# Editing a minibinder against PemK

The target is the growth inhibitor PemK from Actinomycetes, and the binding site lies around the C-terminal end of the chain shown here.

Target sequence: MLARGDVYEVPHDRRARGHEQRGRRLGVVVQSEDLPLSTVILAPTSVSAPERTFRPSISIGDRPTRVLVEQLRAVDTGRLGARVGHLTAAEMATVEDALDMVLALDLRRH

Starting minibinder, 80 residues: SEELLKEADKQDEEIAKLLREKGFKVELGNKIKAKKGDEVYLIKVKIRDGKVQAILMPPDKPAQYLTIEEMKELVKKLEA

Co-folded model of the target and the binder:
């Protein structure tokens, strides 16, 4: 069961190396829970992407990362890996502000 | 609430007025866009938690969340 603000692993082609995982992507669910779809819209995260006003910071397992709101993806729900976190209400509000920035939605209200 | 929406609209206008007093050309739309030469300020006035607040949106830096008072103090410190 997916909830808006959940953070999931999204497996991809890159291989994990030894005791280190590289190339794994995490994604924040930004899609409404009420849509009867087999896909989900995610905003990927990155620790290494340059800072931008539309890339809010969140914490996953006490590690800071940035949400790349400008790089939304639709992913089949069957391809999601483990759930690794959930955004606080404050964090989700910053992601919503970033969505407004990127999509020019002219949202006045929270 | 309609009262908060009116307050947000008022704050758009007041911030724009302060920026114009500092020599900026200001466009009001889904955000405040102010330009003076190469200086550009992008500011969004929003309602959050029952209050009107400002977001300063520097394109290459993290967004800065400010009270309306803090935003106005920032503008007042700009060089005319």
């Amino acid at each position: 069961m997916l909830a808006r603000g959940d953070v999931y692993e999204v497996p991809h082609d890159r291989r994990a190396r030894g005791h280190e995982q590289r190339g794994r992507r995490l994604g924040v669910v930004v899609q409404s829970e009420d849509l009867p779809l087999s896909t989900v819209i995610l905003a990927p995260t990155s620790v290494s992407a340059p800072e931008r006003t539309f890339r809010p910071s969140i914490s996953i397992g006490d590690r800071p990362t940035r949400v790349l709101v400008e790089q939304l993806r639709a992913v089949d729900t069957g391809r999601l890996g483990a759930r690794v976190g959930h955004l606080t209400a404050a964090e989700m509000a910053t992601v919503e502000d970033a969505l407004d920035m990127v999509l020019a939605l002219d949202l006045r209200r929270h | 609430s309609e009262e908060l929406l009116k307050e947000a609209d008022k704050q758009d206008e007041e911030i724009a007025k302060l920026l114009r007093e500092k020599g900026f050309k200001v466009e009001l739309g889904n955000k405040i866009k102010a330009k003076k030469g190469d200086e550009v300020y992008l500011i969004k006035v929003k309602i959050r938690d029952g209050k009107v607040q400002a977001i300063l949106m520097p394109p290459d830096k993290p967004a800065q969340y400010l009270t309306i008072e803090e935003m106005k103090e920032l503008v007042k410190k700009l060089e005319a």

On the target, a helix presents Thr94, Asp97, Asp100 and Met101, the tail from Ala104 to His110 carries Asp106 and Arg108, and a separate loop supplies Glu51, Arg52 and Thr53. The starting binder meets the tail with its first helix and third strand, the helix with strands 3 to 5, and the loop mainly with a loop of its own.

All structures and outcomes here are computed predictions, not measurements, and real binding may differ. Each variant is made from the best design so far, the incumbent, and compared with it.

Variant 1. In your view, is D9Y with M57H a gain or a loss for binding? Result: A predicted gain, and both edits carry forward. In the binder's first helix, Tyr9 packs against target Arg108, where Asp9 formed a salt bridge. On strand 4, His57 keeps methionine's contacts with target Thr53 and Met101, and its polar ring adds a hydrogen bond to Thr53. Binder Lys31 and Leu42 also reach Met101. Either edit, or both, could be responsible.

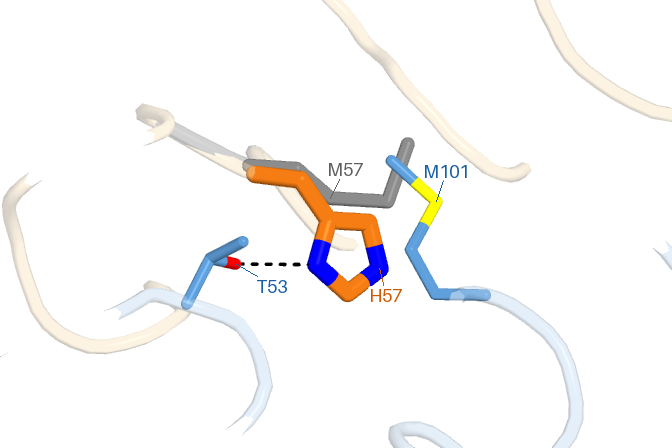
M57H beside target Thr53 and Met101, with the old side chain gray, the new one orange and target residues blue. Throughout, dashed lines are the polar contacts of just the one model drawn; some don't hold up in repeat predictions, and the text doesn't count them.

Variant 2. Give a verdict on K46Y with P62K: tighter, looser or the same? Result: Much looser, by prediction. In the incumbent, Lys46 on strand 3 forms salt bridges with target Asp97 and Asp100, while Pro62 in the loop rests against target Glu51. The variant cannot be placed reliably, so its contacts are unknown. Removing a positive charge from an acidic patch is a plausible cause, but the edits are not tested apart.

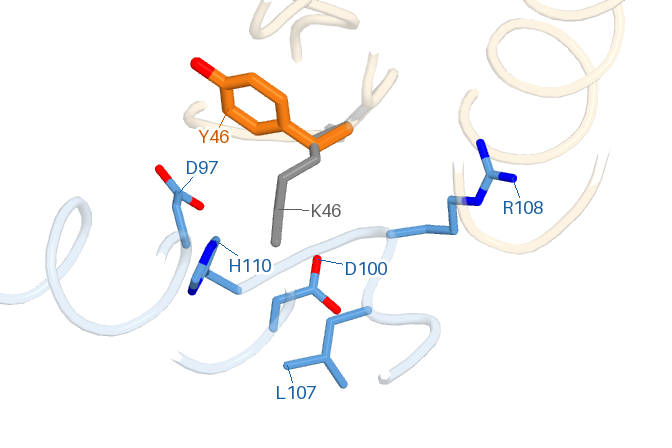
K46Y overlaid on the earlier design's pose, with target Asp97, Asp100 and Arg108.

Variant 3. Should Y9E go into the affinity-maturation round? Result: No; it is predicted to undermine binding. Binder Tyr9 lies against target Arg108, whereas Glu9 finds no lasting partner despite its complementary charge. The backbone of binder Gly29 also loses its hydrogen bond to Arg108. A broad ring against the arginine seems more useful here than a flexible acid.

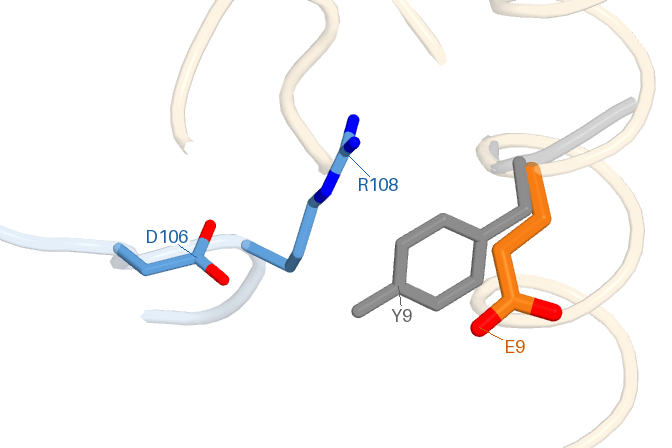
Y9E with target Asp106 and Arg108.

Variant 4. Is the binder worse than the incumbent after D12Y and I55N? Result: Yes, it is expected to bind far worse. The edits remove the salt bridge from Asp12, in the binder's first helix, to target Arg108, and put a polar amide where Ile55 on strand 4 packed against target Asp97. No dependable model of the complex emerges, and either change could be to blame.

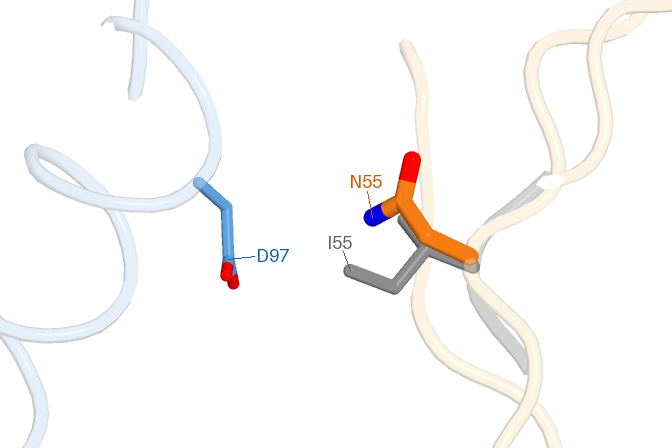
I55N overlaid on the earlier design's pose, with target Asp97.

Variant 5. Would you call P58I a gain or a loss? Result: A computed gain, and Ile58 stays. Both proline and isoleucine at this loop position only graze target Thr53. The difference lies next door, where binder Pro59 gains a backbone hydrogen bond with Thr53 and binder Asp60 a salt bridge with target Arg52. Removing proline's constraint on the backbone may let the loop settle more favorably.

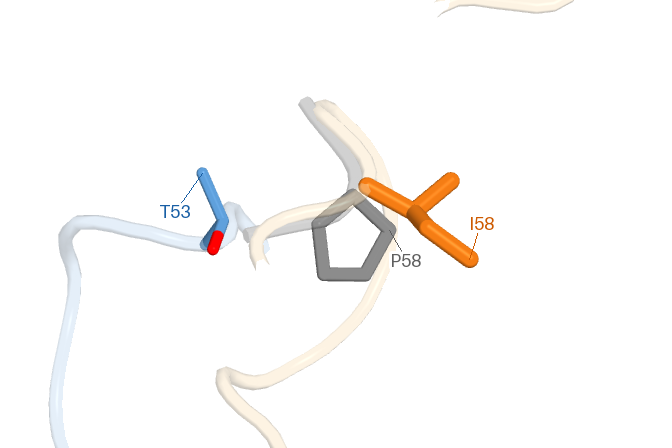
P58I with target Thr53.

Variant 6. What is your verdict on S1K: tighter, looser or the same? Result: About the same in the model, so the incumbent stands. Neither serine nor lysine at the binder's N-terminus holds on to the target. Contacts with the target's tail shift elsewhere, with gains and losses that apparently cancel.

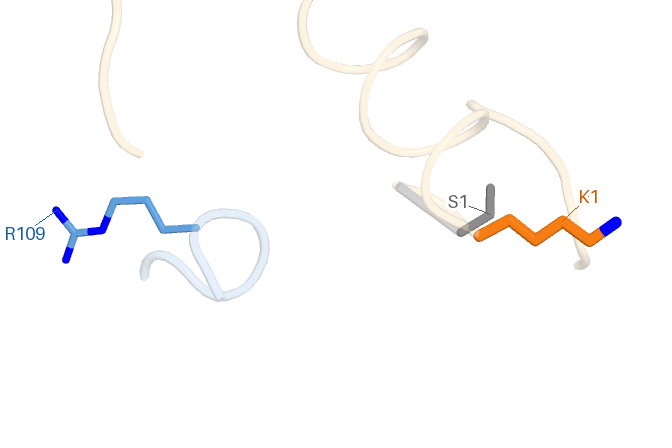
S1K with target Arg109.

Variant 7. Do R48G and A63R belong in the maturation round? Result: No; together they sharply weaken predicted binding. Binder Arg48 on strand 3 forms a salt bridge with target Asp97, which glycine cannot do. Binder Ala63 just brushes target Thr53, and arginine adds bulk and charge to that loop. The variant's position on the target is uncertain, so a lost charge pair, a loosened strand and crowding remain only possibilities.

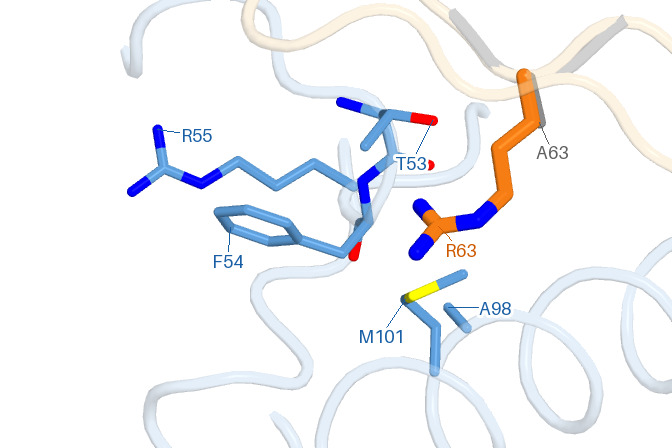
A63R overlaid on the earlier design's pose, with target Thr53, Phe54, Arg55, Ala98 and Met101.

Variant 8. Does P59L leave a worse binder than the incumbent? Result: No, it is predicted to bind better, and the edit is kept. Leu59 in the binder's loop preserves the backbone hydrogen bond with target Thr53 and adds packing against target Phe54. Covering an aromatic surface with a hydrophobic side chain probably helps, although contacts with the target's helix and tail also shift.

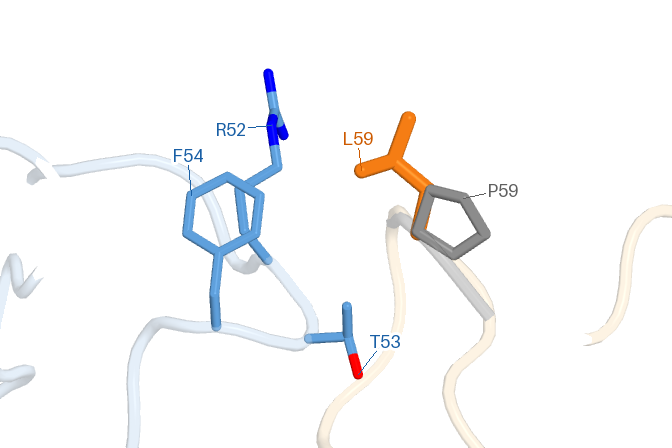
P59L with target Arg52, Thr53 and Phe54.

Variant 9. Would you kindly tell me whether L59F with Y65F is a gain or a loss? Result: A predicted loss. Binder Phe59 retains leucine's contacts and also reaches target Arg52. On strand 5, Phe65 still lies against target Thr94 and Asp97, but without tyrosine's hydroxyl it cannot hydrogen-bond to Asp97. That missing bond may be the cost, though the larger ring at position 59 could contribute.

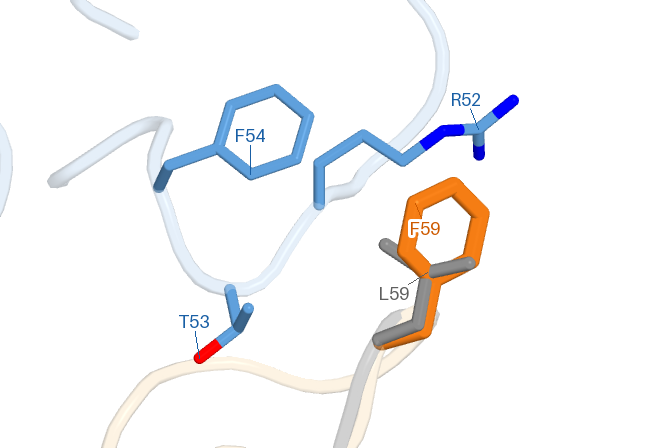
L59F with target Arg52, Thr53 and Phe54.

Variant 10. Tighter, looser or the same: how do you judge Y9H with Y65H? Result: Looser, as modelled. Binder His9 scarcely reaches target Arg108, against which tyrosine packed. Binder His65 still touches target Asp97 but gives up both the hydrogen bond to it and the contact with target Thr94. Histidine looks too short at both positions, though their shares of the loss are unknown.

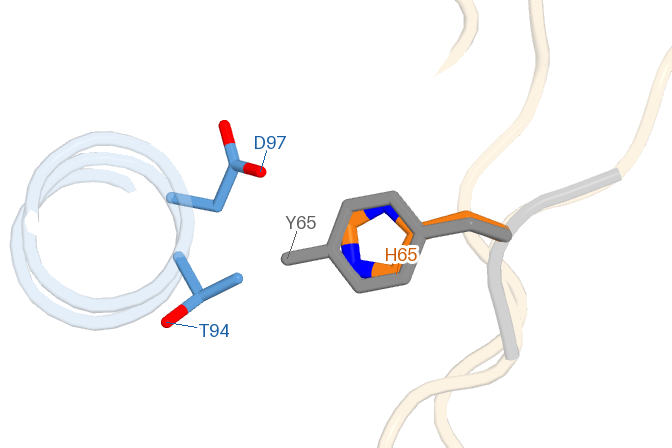
Y65H with target Thr94 and Asp97.

Variant 11. Should D12V be taken into affinity maturation? Result: No; it is expected to weaken binding. Binder Asp12 pairs with target Arg108, while uncharged Val12 makes no stable contact. Binder Leu5 and Gly29 lose hold of Arg108 too, suggesting that the salt bridge helps position the arginine for its other partners.

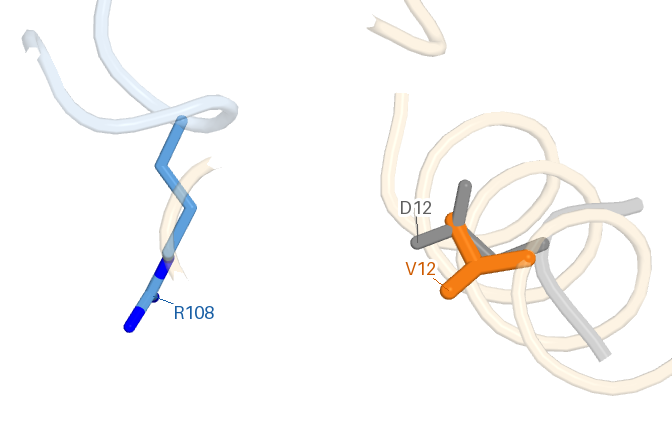
D12V with target Arg108.

Variant 12. After Q53I and P62A, is the binder worse than the incumbent? Result: No, its computed binding improves, and both edits carry forward. Binder position 53, on strand 4, has no steady partner on the target as either glutamine or isoleucine. Binder Ala62 touches target Glu51, as proline did. Elsewhere, binder Leu42 regains contact with target Met101, while binder Lys46 and Ile47 lose contacts with the tail. These contacts do not explain the improvement.

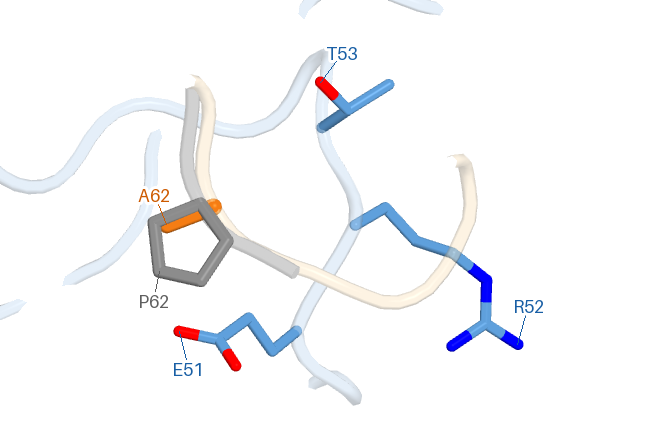
P62A with target Glu51, Arg52 and Thr53.

Variant 13. Is K31H with L42F a gain or a loss, would you say? Result: A modelled gain, and both edits join the incumbent. His31, in a binder loop, and Phe42, on strand 3, pack against target Met101 like the residues they replace. Aromatic rings often pair well with methionine's sulfur, which may account for the gain, but neither edit can be credited alone. Binder Lys44 also gains a hydrogen bond to the backbone of target Leu107, while binder Lys46 loses its salt bridge with target Asp100.

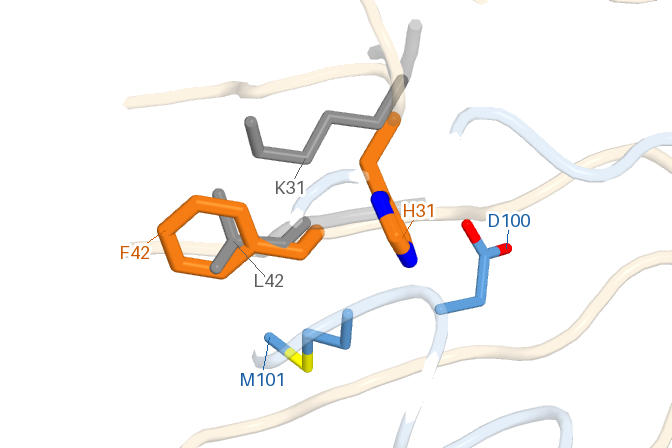
K31H and L42F with target Asp100 and Met101.

Variant 14. Give a verdict on I58A with A63L: tighter, looser or unchanged? Result: Far looser, by prediction. In the binder's loop, Ala58 skims target Thr53 as isoleucine did. Leu63 keeps alanine's faint contact with Thr53 and only brushes target Thr94 and Asp97. Farther away, binder Leu5 and Lys46 lose their packing against target Arg108. The altered loop might shift the whole binder, but the local contacts do not account for so large a drop.

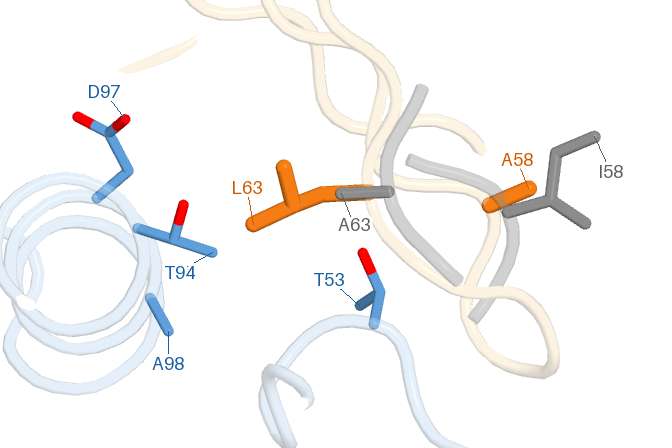
A63L and I58A with target Thr53, Thr94, Asp97 and Ala98.

Variant 15. Should N30T and A62Q go into the maturation round? Result: Optional; predicted binding is about the same, and they are not kept. In the binder's loops, Thr30 still packs against target Ala104 and Asp106 but loses asparagine's hydrogen bond to the Ala104 backbone. Gln62 hydrogen-bonds with target Glu51 and the backbone of target Arg55, where the incumbent's alanine makes only glancing contact. The changes may offset each other.

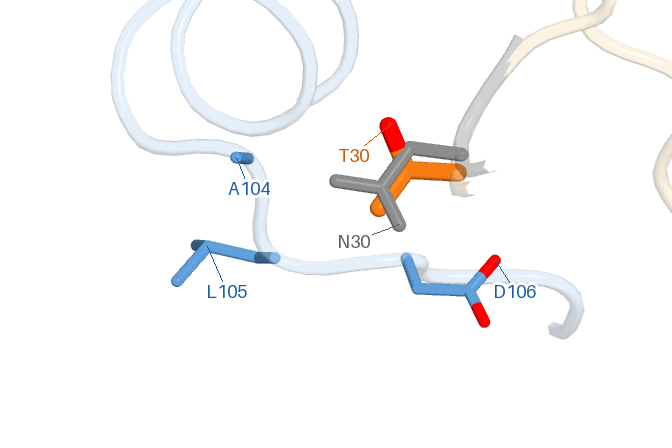
N30T with target Ala104, Leu105 and Asp106.

Variant 16. Is the binder worse than the incumbent after I47Q? Result: No, it is expected to bind about equally well, and the incumbent stays. Binder Ile47 on strand 3 makes backbone hydrogen bonds with target Arg108 and His110, whereas Gln47 hardly meets Arg108. The bonds from this position to the tip of the tail may therefore contribute little.

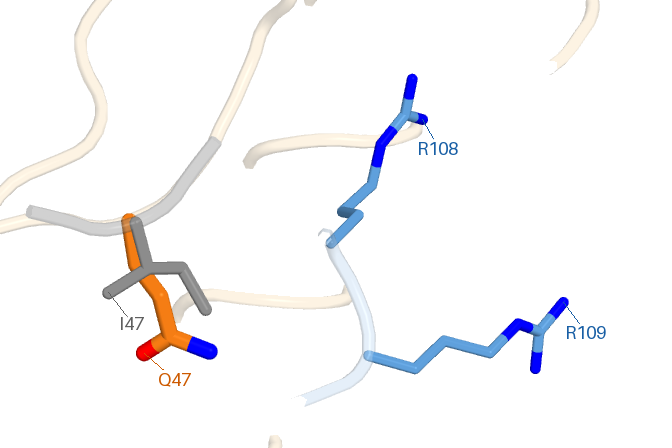
I47Q with target Arg108 and Arg109.

The best design overall is variant 13, which is predicted to bind far better than the start. It carries D9Y, K31H, L42F, Q53I, M57H, P58I, P59L and P62A.

Final sequence: SEELLKEAYKQDEEIAKLLREKGFKVELGNHIKAKKGDEVYFIKVKIRDGKVIAILHILDKAAQYLTIEEMKELVKKLEA

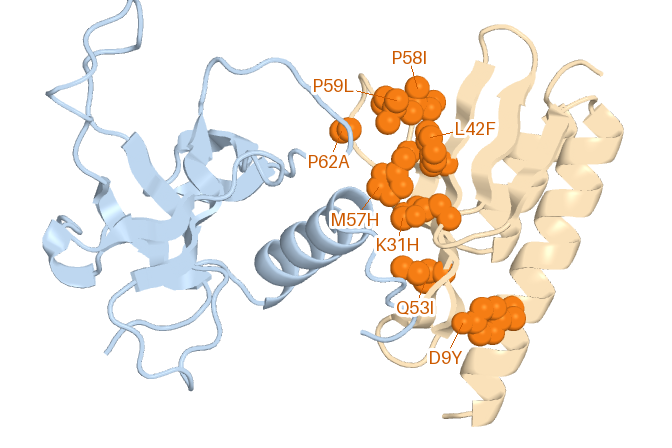
The whole final complex, with the target pale blue, the binder pale orange and side chains that differ from the start as orange spheres.

What, then, does this target want from a binder? Around target Arg108, the predictions favor an acid at binder position 12 and a large aromatic side chain at 9, supported by Leu5 and the backbones of Gly29 and Val45. Valine at 12 or glutamate at 9 is enough to weaken predicted binding.

Facing target Asp97, Asp100 and Asp106, the favored design keeps the positive charges of binder Lys44, Lys46 and Arg48, together with hydrophobic Ile55 and the hydroxyl of Tyr65. Variants that replace residue 46, 48, 55 or 65 fare worse, though always alongside a second edit. Target Met101 is met by the rings of binder His31, Phe42 and His57, the last of which also hydrogen-bonds to target Thr53.

Along the target's loop, the predictions favor isoleucine and leucine over proline at binder positions 58 and 59, with backbone hydrogen bonds to Thr53 and a salt bridge from binder Asp60 to target Arg52. Loop shape may matter as much as packing, since the contact with target Phe54 does not persist in the final model. Bulky residues at binder position 63 are best avoided, with the caveat that both were tried only in paired edits.